# Mutating a minibinder against Pcc1

The target was the transcription factor Pcc1 from Caldisphaera.

Target sequence: MMEVNFKICSNDKIDPLYKSLLAEVNQSSPKKGKVRVELNDNCINLFISSNTLSGLRAISNSYLNLIYAIINSLSV

Starting binder: MEIKVVTDKELIERVKKLQPAMLIILEMGGIKAESEEDKKKIEKILKEQYDELVEKFAKKAEVVGLATDDKENLKSLFEFKSGNALILILKN

Predicted structure:
């Protein structure tokens, strides 16, 4: 089992960011791993785990691309 | 694009004085692995992903790469544990 944590804190719009990530977590069922997301105060913790390095890389890359897209959408 | 590495105290004061822009701090870490070899491979993966994010955000934000072992200052901002953090200062 391998796990990483992406911690995202913001002074603004943390709730929309969290809700967008939560929607993806609840909608997706990645075959090569697990994802969970928590919100505490102004920080989101995204936990990604997999039994393989390739699964960890793929899932984490997918979520980082999603985080990039959401942040761009919120910053305009 | 400007990527800056700043000291802990300077970073705290700078962040406190920023105009209301969306400030995002992203820490990529929290590695748990069964072997040190796997942990190091994951560290390399995260570093590659971090570098890609810095390049993607460079057109939209003031990006500041932070490498510090001063956890008290990171903790006072957003309760970060340690390690490298990407700091994004996004204009409204």
């Amino acid at each position: 089992m391998m796990e990483v944590n992406f911690k995202i804190c913001s002074n603004d719009k943390i709730d929309p960011l969290y809700k967008s990530l939560l929607a993806e977590v609840n909608q997706s069922s990645p075959k090569k791993g697990k994802v969970r997301v928590e919100l505490n105060d102004n920080c989101i913790n995204l936990f990604i785990s997999s039994n393989t390095l390739s699964g960890l890389r793929a899932i984490s890359n997918s979520y980082l691309n999603l985080i990039y897209a959401i942040i761009n959408s919120l910053s305009v | 694009m400007e990527i800056k590495v700043v000291t802990d105290k300077e970073l705290i004061e700078r962040v406190k004085k920023l105009q209301p822009a969306m400030l995002i701090i992203l820490e990529m870490g929290g590695i748990k692995a069964e072997s040190e070899e796997d942990k190091k491979k994951i560290e390399k993966i995260l570093k590659e992903q971090y570098d890609e994010l810095v390049e993607k955000f460079a057109k939209k934000a003031e990006v500041v790469g932070l490498a510090t072992d001063d956890k008290e200052n990171l903790k006072s901002l957003f309760e970060f544990k340690s390690g490298n953090a990407l700091i994004l200062i996004l204009k409204n």

Nothing was measured in a lab: the structures and the outcomes are all computed predictions.

## 1. M22P and S76A

The starting binder was the first template, the design to be mutated and compared against. Its loop residue M22 lay against target K13, L74 and S75, while its strand residue S76 had no lasting contact.

Together, M22P and S76A brought a large predicted gain and became part of the template. P22 rested on target D12, and binder F80 reached target S75 and V76. Proline may stiffen the loop in a useful shape, but neither mutation was tested alone.

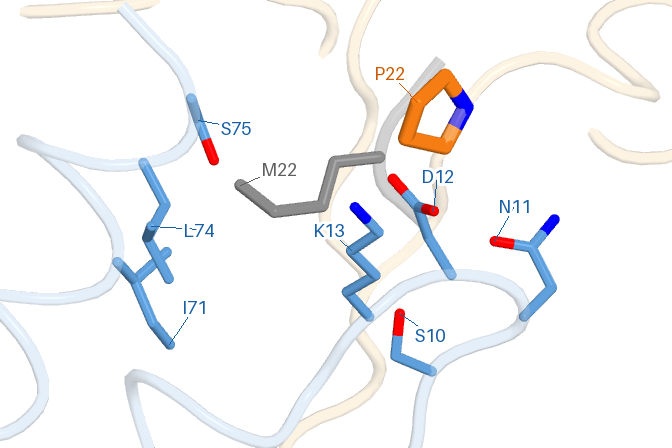
M22P near target D12, K13, L74 and S75, with the old side chain gray, the new one orange and target residues blue. Each close-up shows one of several predicted models, with close polar atoms joined by dashes; the text counts only contacts that most of the models share.

## 2. M28V and L53M

Binder M28, on a strand, touched target F6 and L64, and binder L53, on a helix, touched target L64 and Y68.

Predicted binding hardly moved, so the template stayed. M53 kept both partners, while the shorter V28 reached only F6. This hydrophobic patch seems to accept some reshaping.

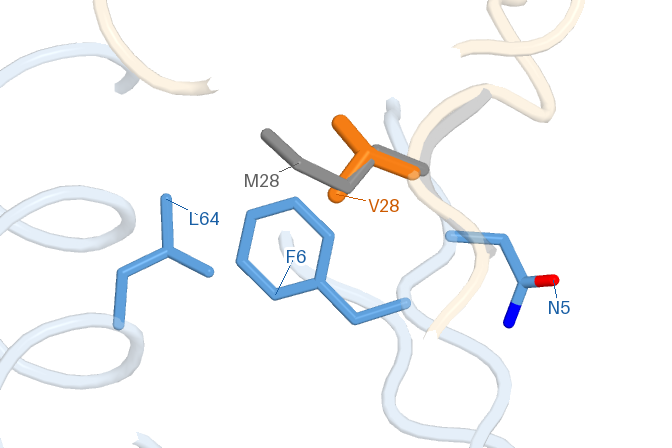
M28V beside target N5, F6 and L64.

## 3. A21F and E27Y

Both binder residues made hydrogen bonds through their backbones, loop residue A21 to target N11 and strand residue E27 to the backbone of target K7.

The pair was predicted to destabilize the complex severely and was dropped. Both bonds survived and Y27 leaned on K7, but binder F80 and S82 lost their contacts at the target's C-terminal end. Removing a negative charge near K7 may have mattered, though this variant could not separate the two mutations.

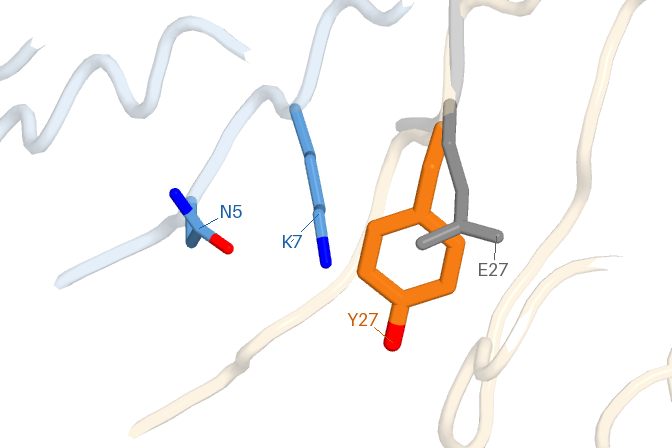
E27Y beside target N5 and K7.

## 4. I31Y and F57M

In the binder, loop residue I31 grazed target E3 and V4, and helix residue F57 sat against target Y68 and I71.

By the model, this variant was about as likely to bind as the template, which was retained. Y31 settled onto V4, while M57 kept Y68 and lost I71. The changes may have offset each other, or each mattered little.

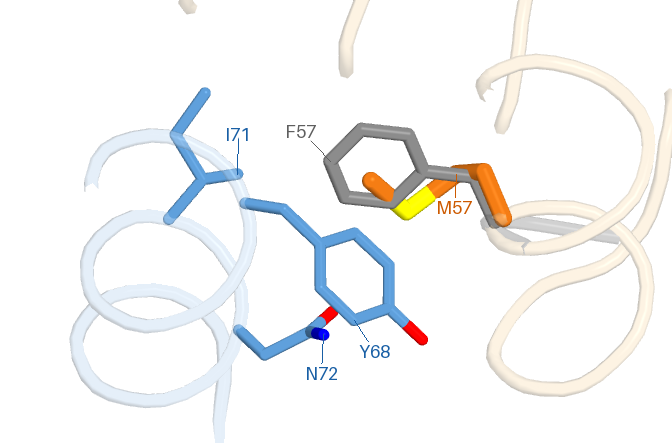
F57M with target Y68, I71 and N72.

## 5. P20T and N84Q

Binder P20, in a loop, brushed target N11. Binder N84, on a strand, touched target S75 and hydrogen-bonded to the backbone of target L74.

The mutations were expected neither to help nor to hurt, and were not kept. T20 made no stable contact, and the longer Q84 stayed on S75 while bonding to target K13, perhaps an even trade of hydrogen bonds.

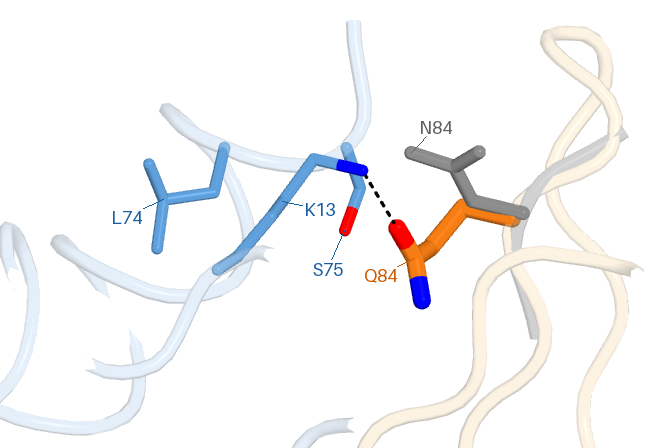
N84Q among target K13, L74 and S75.

## 6. L23I

The binder's strand residue L23 hydrogen-bonded through its backbone to target S10 and N11.

L23I left predicted binding about level, and the template stood. The same bonds formed, probably because the main chain supplies them with either side chain.

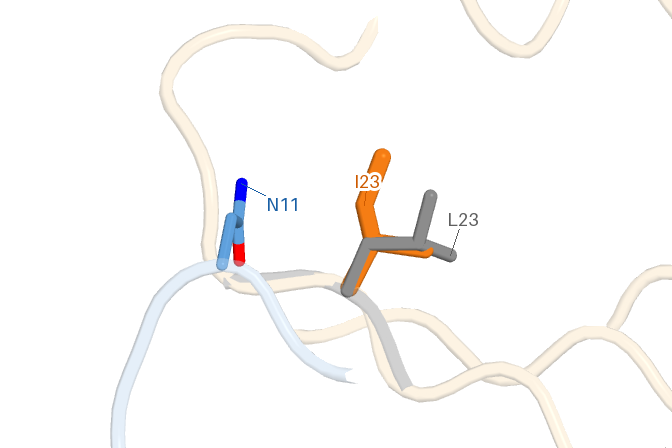
L23I next to target N11.

## 7. I45D

From the binder's helix, I45 pressed against target L53 and R57.

The predicted effect was neutral, and the template kept isoleucine. D45 formed a salt bridge with R57 but let go of target L53, and binder A21 and Q49 lost hydrogen bonds. The new charge pair may only have repaid those losses.

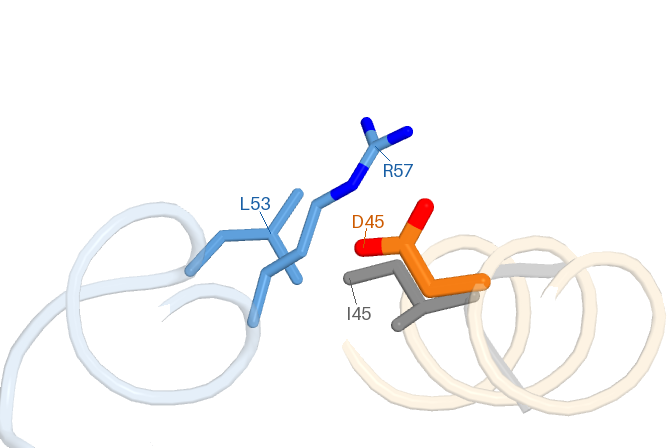
I45D facing target L53 and R57.

## 8. I25V

Binder I25, on a strand, paired backbone to backbone with target C9.

No real gain or loss was predicted, so the template remained. V25 preserved the pairing, plausibly because valine, like isoleucine, is beta-branched and suits a strand.

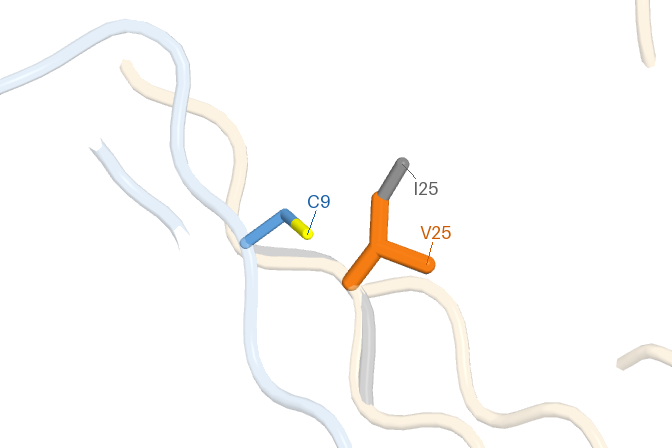
I25V alongside target C9.

## 9. E27L

This variant changed only binder E27, the backbone partner of target K7.

It was predicted to weaken binding sharply and was discarded. The binder shifted: L27 gave up the K7 bond and lay against target I8, while binder P22 and I24 took over bonds to target N11 and S10. A greasy side chain here may seek burial and pull the strand out of alignment, whereas glutamate is comfortable facing water.

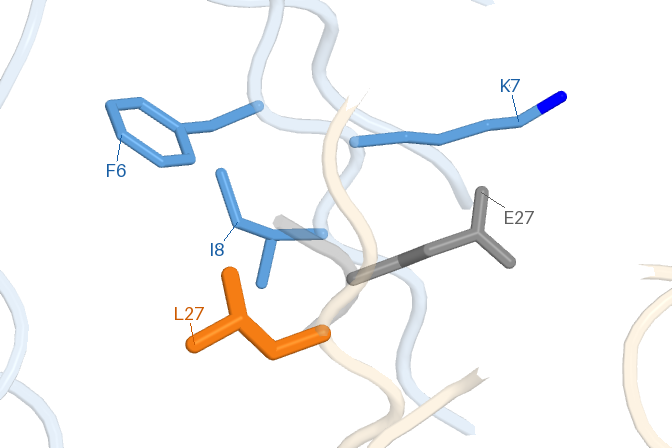
E27L with target F6, K7 and I8.

## 10. I31A

Binder I31 made only glancing contact with target E3 and V4.

Trimming it made little difference to predicted binding, and the template was unchanged. A31 still skimmed E3, although binder K32 lost its salt bridge to that residue. Apparently neither the bridge nor bulk at position 31 was essential.

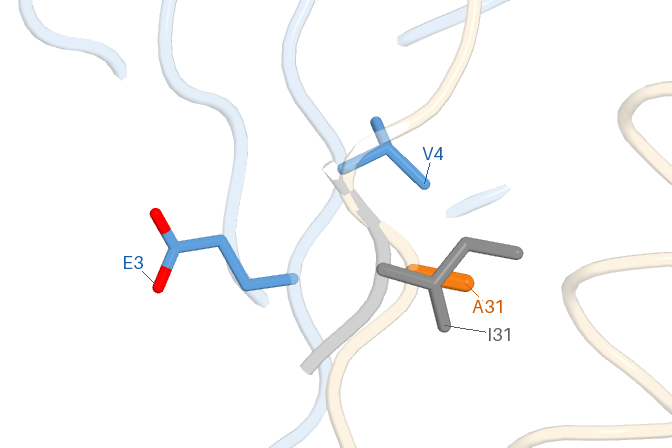
I31A near target E3 and V4.

## 11. A21L and K56R

The backbone of binder A21 bonded to target N11. On the binder's helix, K56 hydrogen-bonded to target N65 and rested on target Y68.

The complex was predicted to be about as stable as before, and neither mutation was adopted. Both new residues repeated the old contacts, as might be expected of a backbone bond and a swap between long, positive side chains.

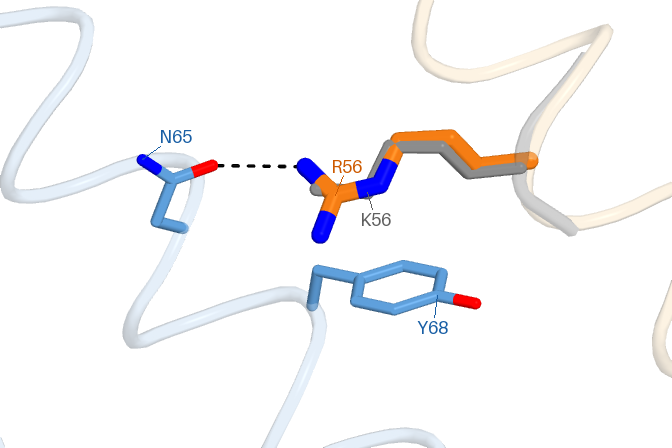
K56R beside target N65 and Y68.

## 12. L88I

Binder L88 sat on a strand, without a persistent target contact.

L88I was predicted to strengthen binding and joined the template. I88 had no regular partner on the target either, and binder N84 lost its bond to target L74, so the contacts do not explain the gain. Isoleucine's preference for strands might steady the binder's own fold.

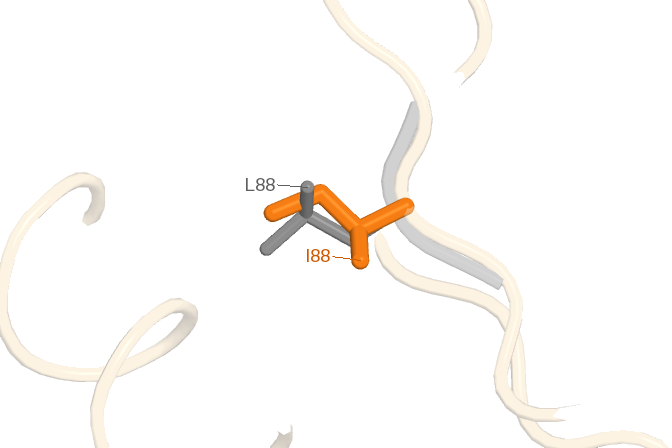
L88I, with no target residue near enough to draw.

## 13. L26S and E27Y

On the binder's pairing strand, L26 nestled against target I8, and E27 bonded to the backbone of target K7.

A large predicted loss followed, and the template stayed. S26 took over the K7 bond, Y27 met target F6, and binder I24 paired with target C9, suggesting a slip of one residue. Losing leucine may have contributed, but all three variants replacing E27 fared badly, even the one that kept its backbone bond. That points to the glutamate side chain itself.

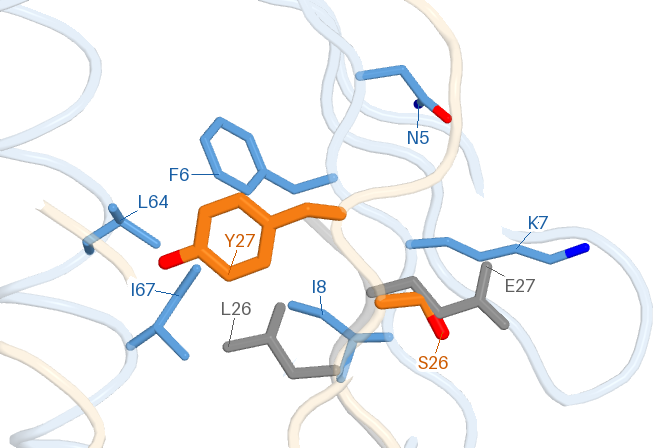
L26S and E27Y among target F6, K7, I8, L64 and I67.

## 14. G30E and N84S

Binder G30, in a loop, lightly touched target E3, V4 and N5. In this template, binder N84 lay on target S75 and bonded to its backbone.

The variant was predicted to bind much like the template and was set aside. E30 contacted N5 and took over its backbone bond from binder G29, while S84 touched S75 without the hydrogen bond. Moving a bond between neighbors probably added little.

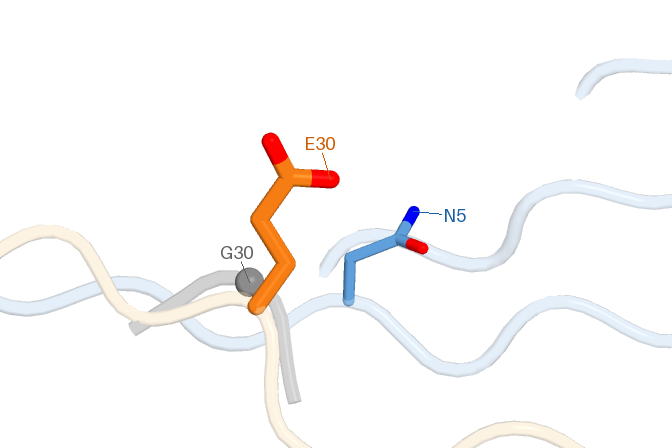
G30E next to target N5.

## 15. N84W

Binder N84, which touched and bonded to target S75, was replaced with tryptophan.

Predicted binding held steady, as did the template. W84 spread across target D12, K13 and S75 and bonded to the backbone of target L74, while binder P22 lost D12. With glutamine and serine also tolerated, size at position 84 seemed unimportant.

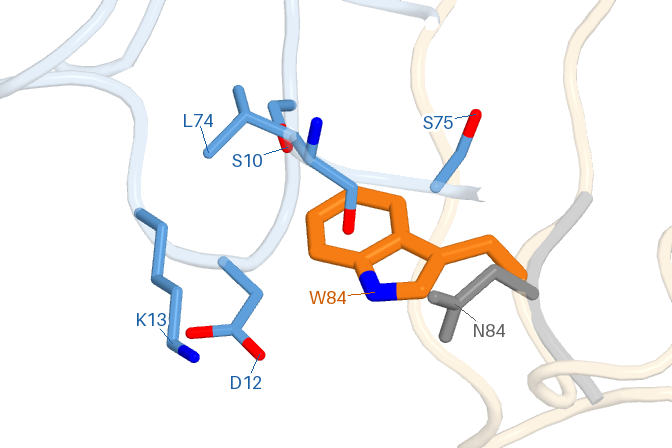
N84W among target D12, K13, L74 and S75.

## 16. F80Y

The binder's strand residue F80 covered target S75 and V76.

Adding a hydroxyl had no clear predicted effect and was not carried forward. Y80 held only V76, suggesting that this edge of the interface did not need an exact fit.

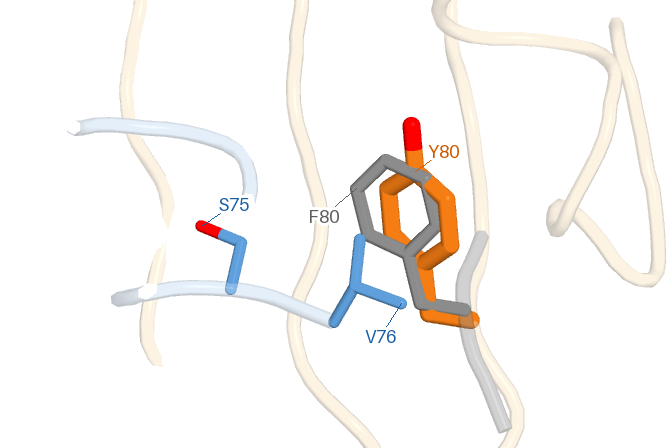
F80Y beside target S75 and V76.

## 17. E34G and L86P

Binder E34, in a loop, hydrogen-bonded to the backbone of target M1, and binder L86, on a strand, leaned on target I71.

The combination was expected to hurt badly and was rejected. G34 scarcely reached M1, and P86 lost hold of I71. Proline lacks a backbone NH and may have disrupted the strand, though the glycine could share the blame.

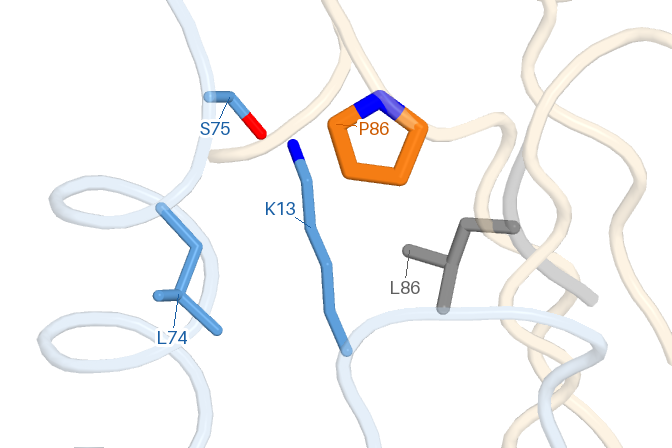
L86P, with the old binder laid onto the new pose, near target K13, L74 and S75.

## What Pcc1 wants from a binder

The best design carried M22P, S76A and L88I. By the model, it was far more likely to bind than the start, with a confidently predicted interface.

Final binder: MEIKVVTDKELIERVKKLQPAPLIILEMGGIKAESEEDKKKIEKILKEQYDELVEKFAKKAEVVGLATDDKENLKALFEFKSGNALIIILKN

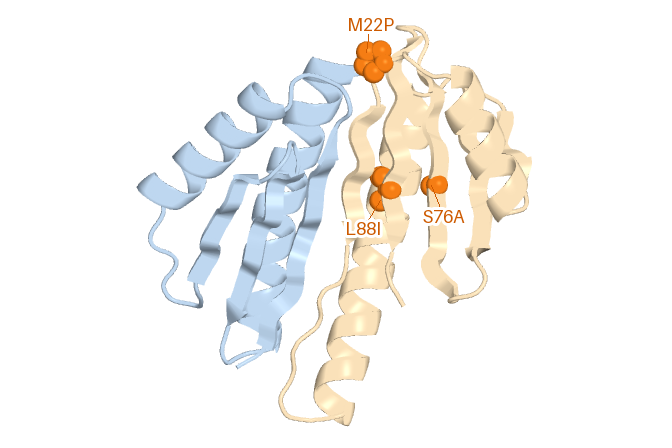
The final complex, with the target pale blue, the binder pale orange and side chains that differ from the start as orange spheres.

The predictions favor a binder strand that pairs with the target's own, through the backbones of binder L23, I25, E27, G29 and K32 along target E3 to N11. Similar aliphatic residues were interchangeable at binder positions 23 and 25, but position 27 favored glutamate over leucine and probably tyrosine.

The favored design also covers the target's hydrophobic face with nonpolar side chains: binder L26 on target I8, M28 on F6 and L64, I42 on M2 and L56, L46 on V4 and F6, and I24, F57 and L86 on I71. Polar helix residues complete the fit, with binder E48 pairing with target R57 and binder Q49 bonding to target S60 and N61.

The predictions favor keeping binder P22 with A76, plus I88, and avoiding hydrophobic residues at position 27 or the pairing of G34 with P86. Extra bulk at the rim, as at binder position 84, added contacts without a predicted gain.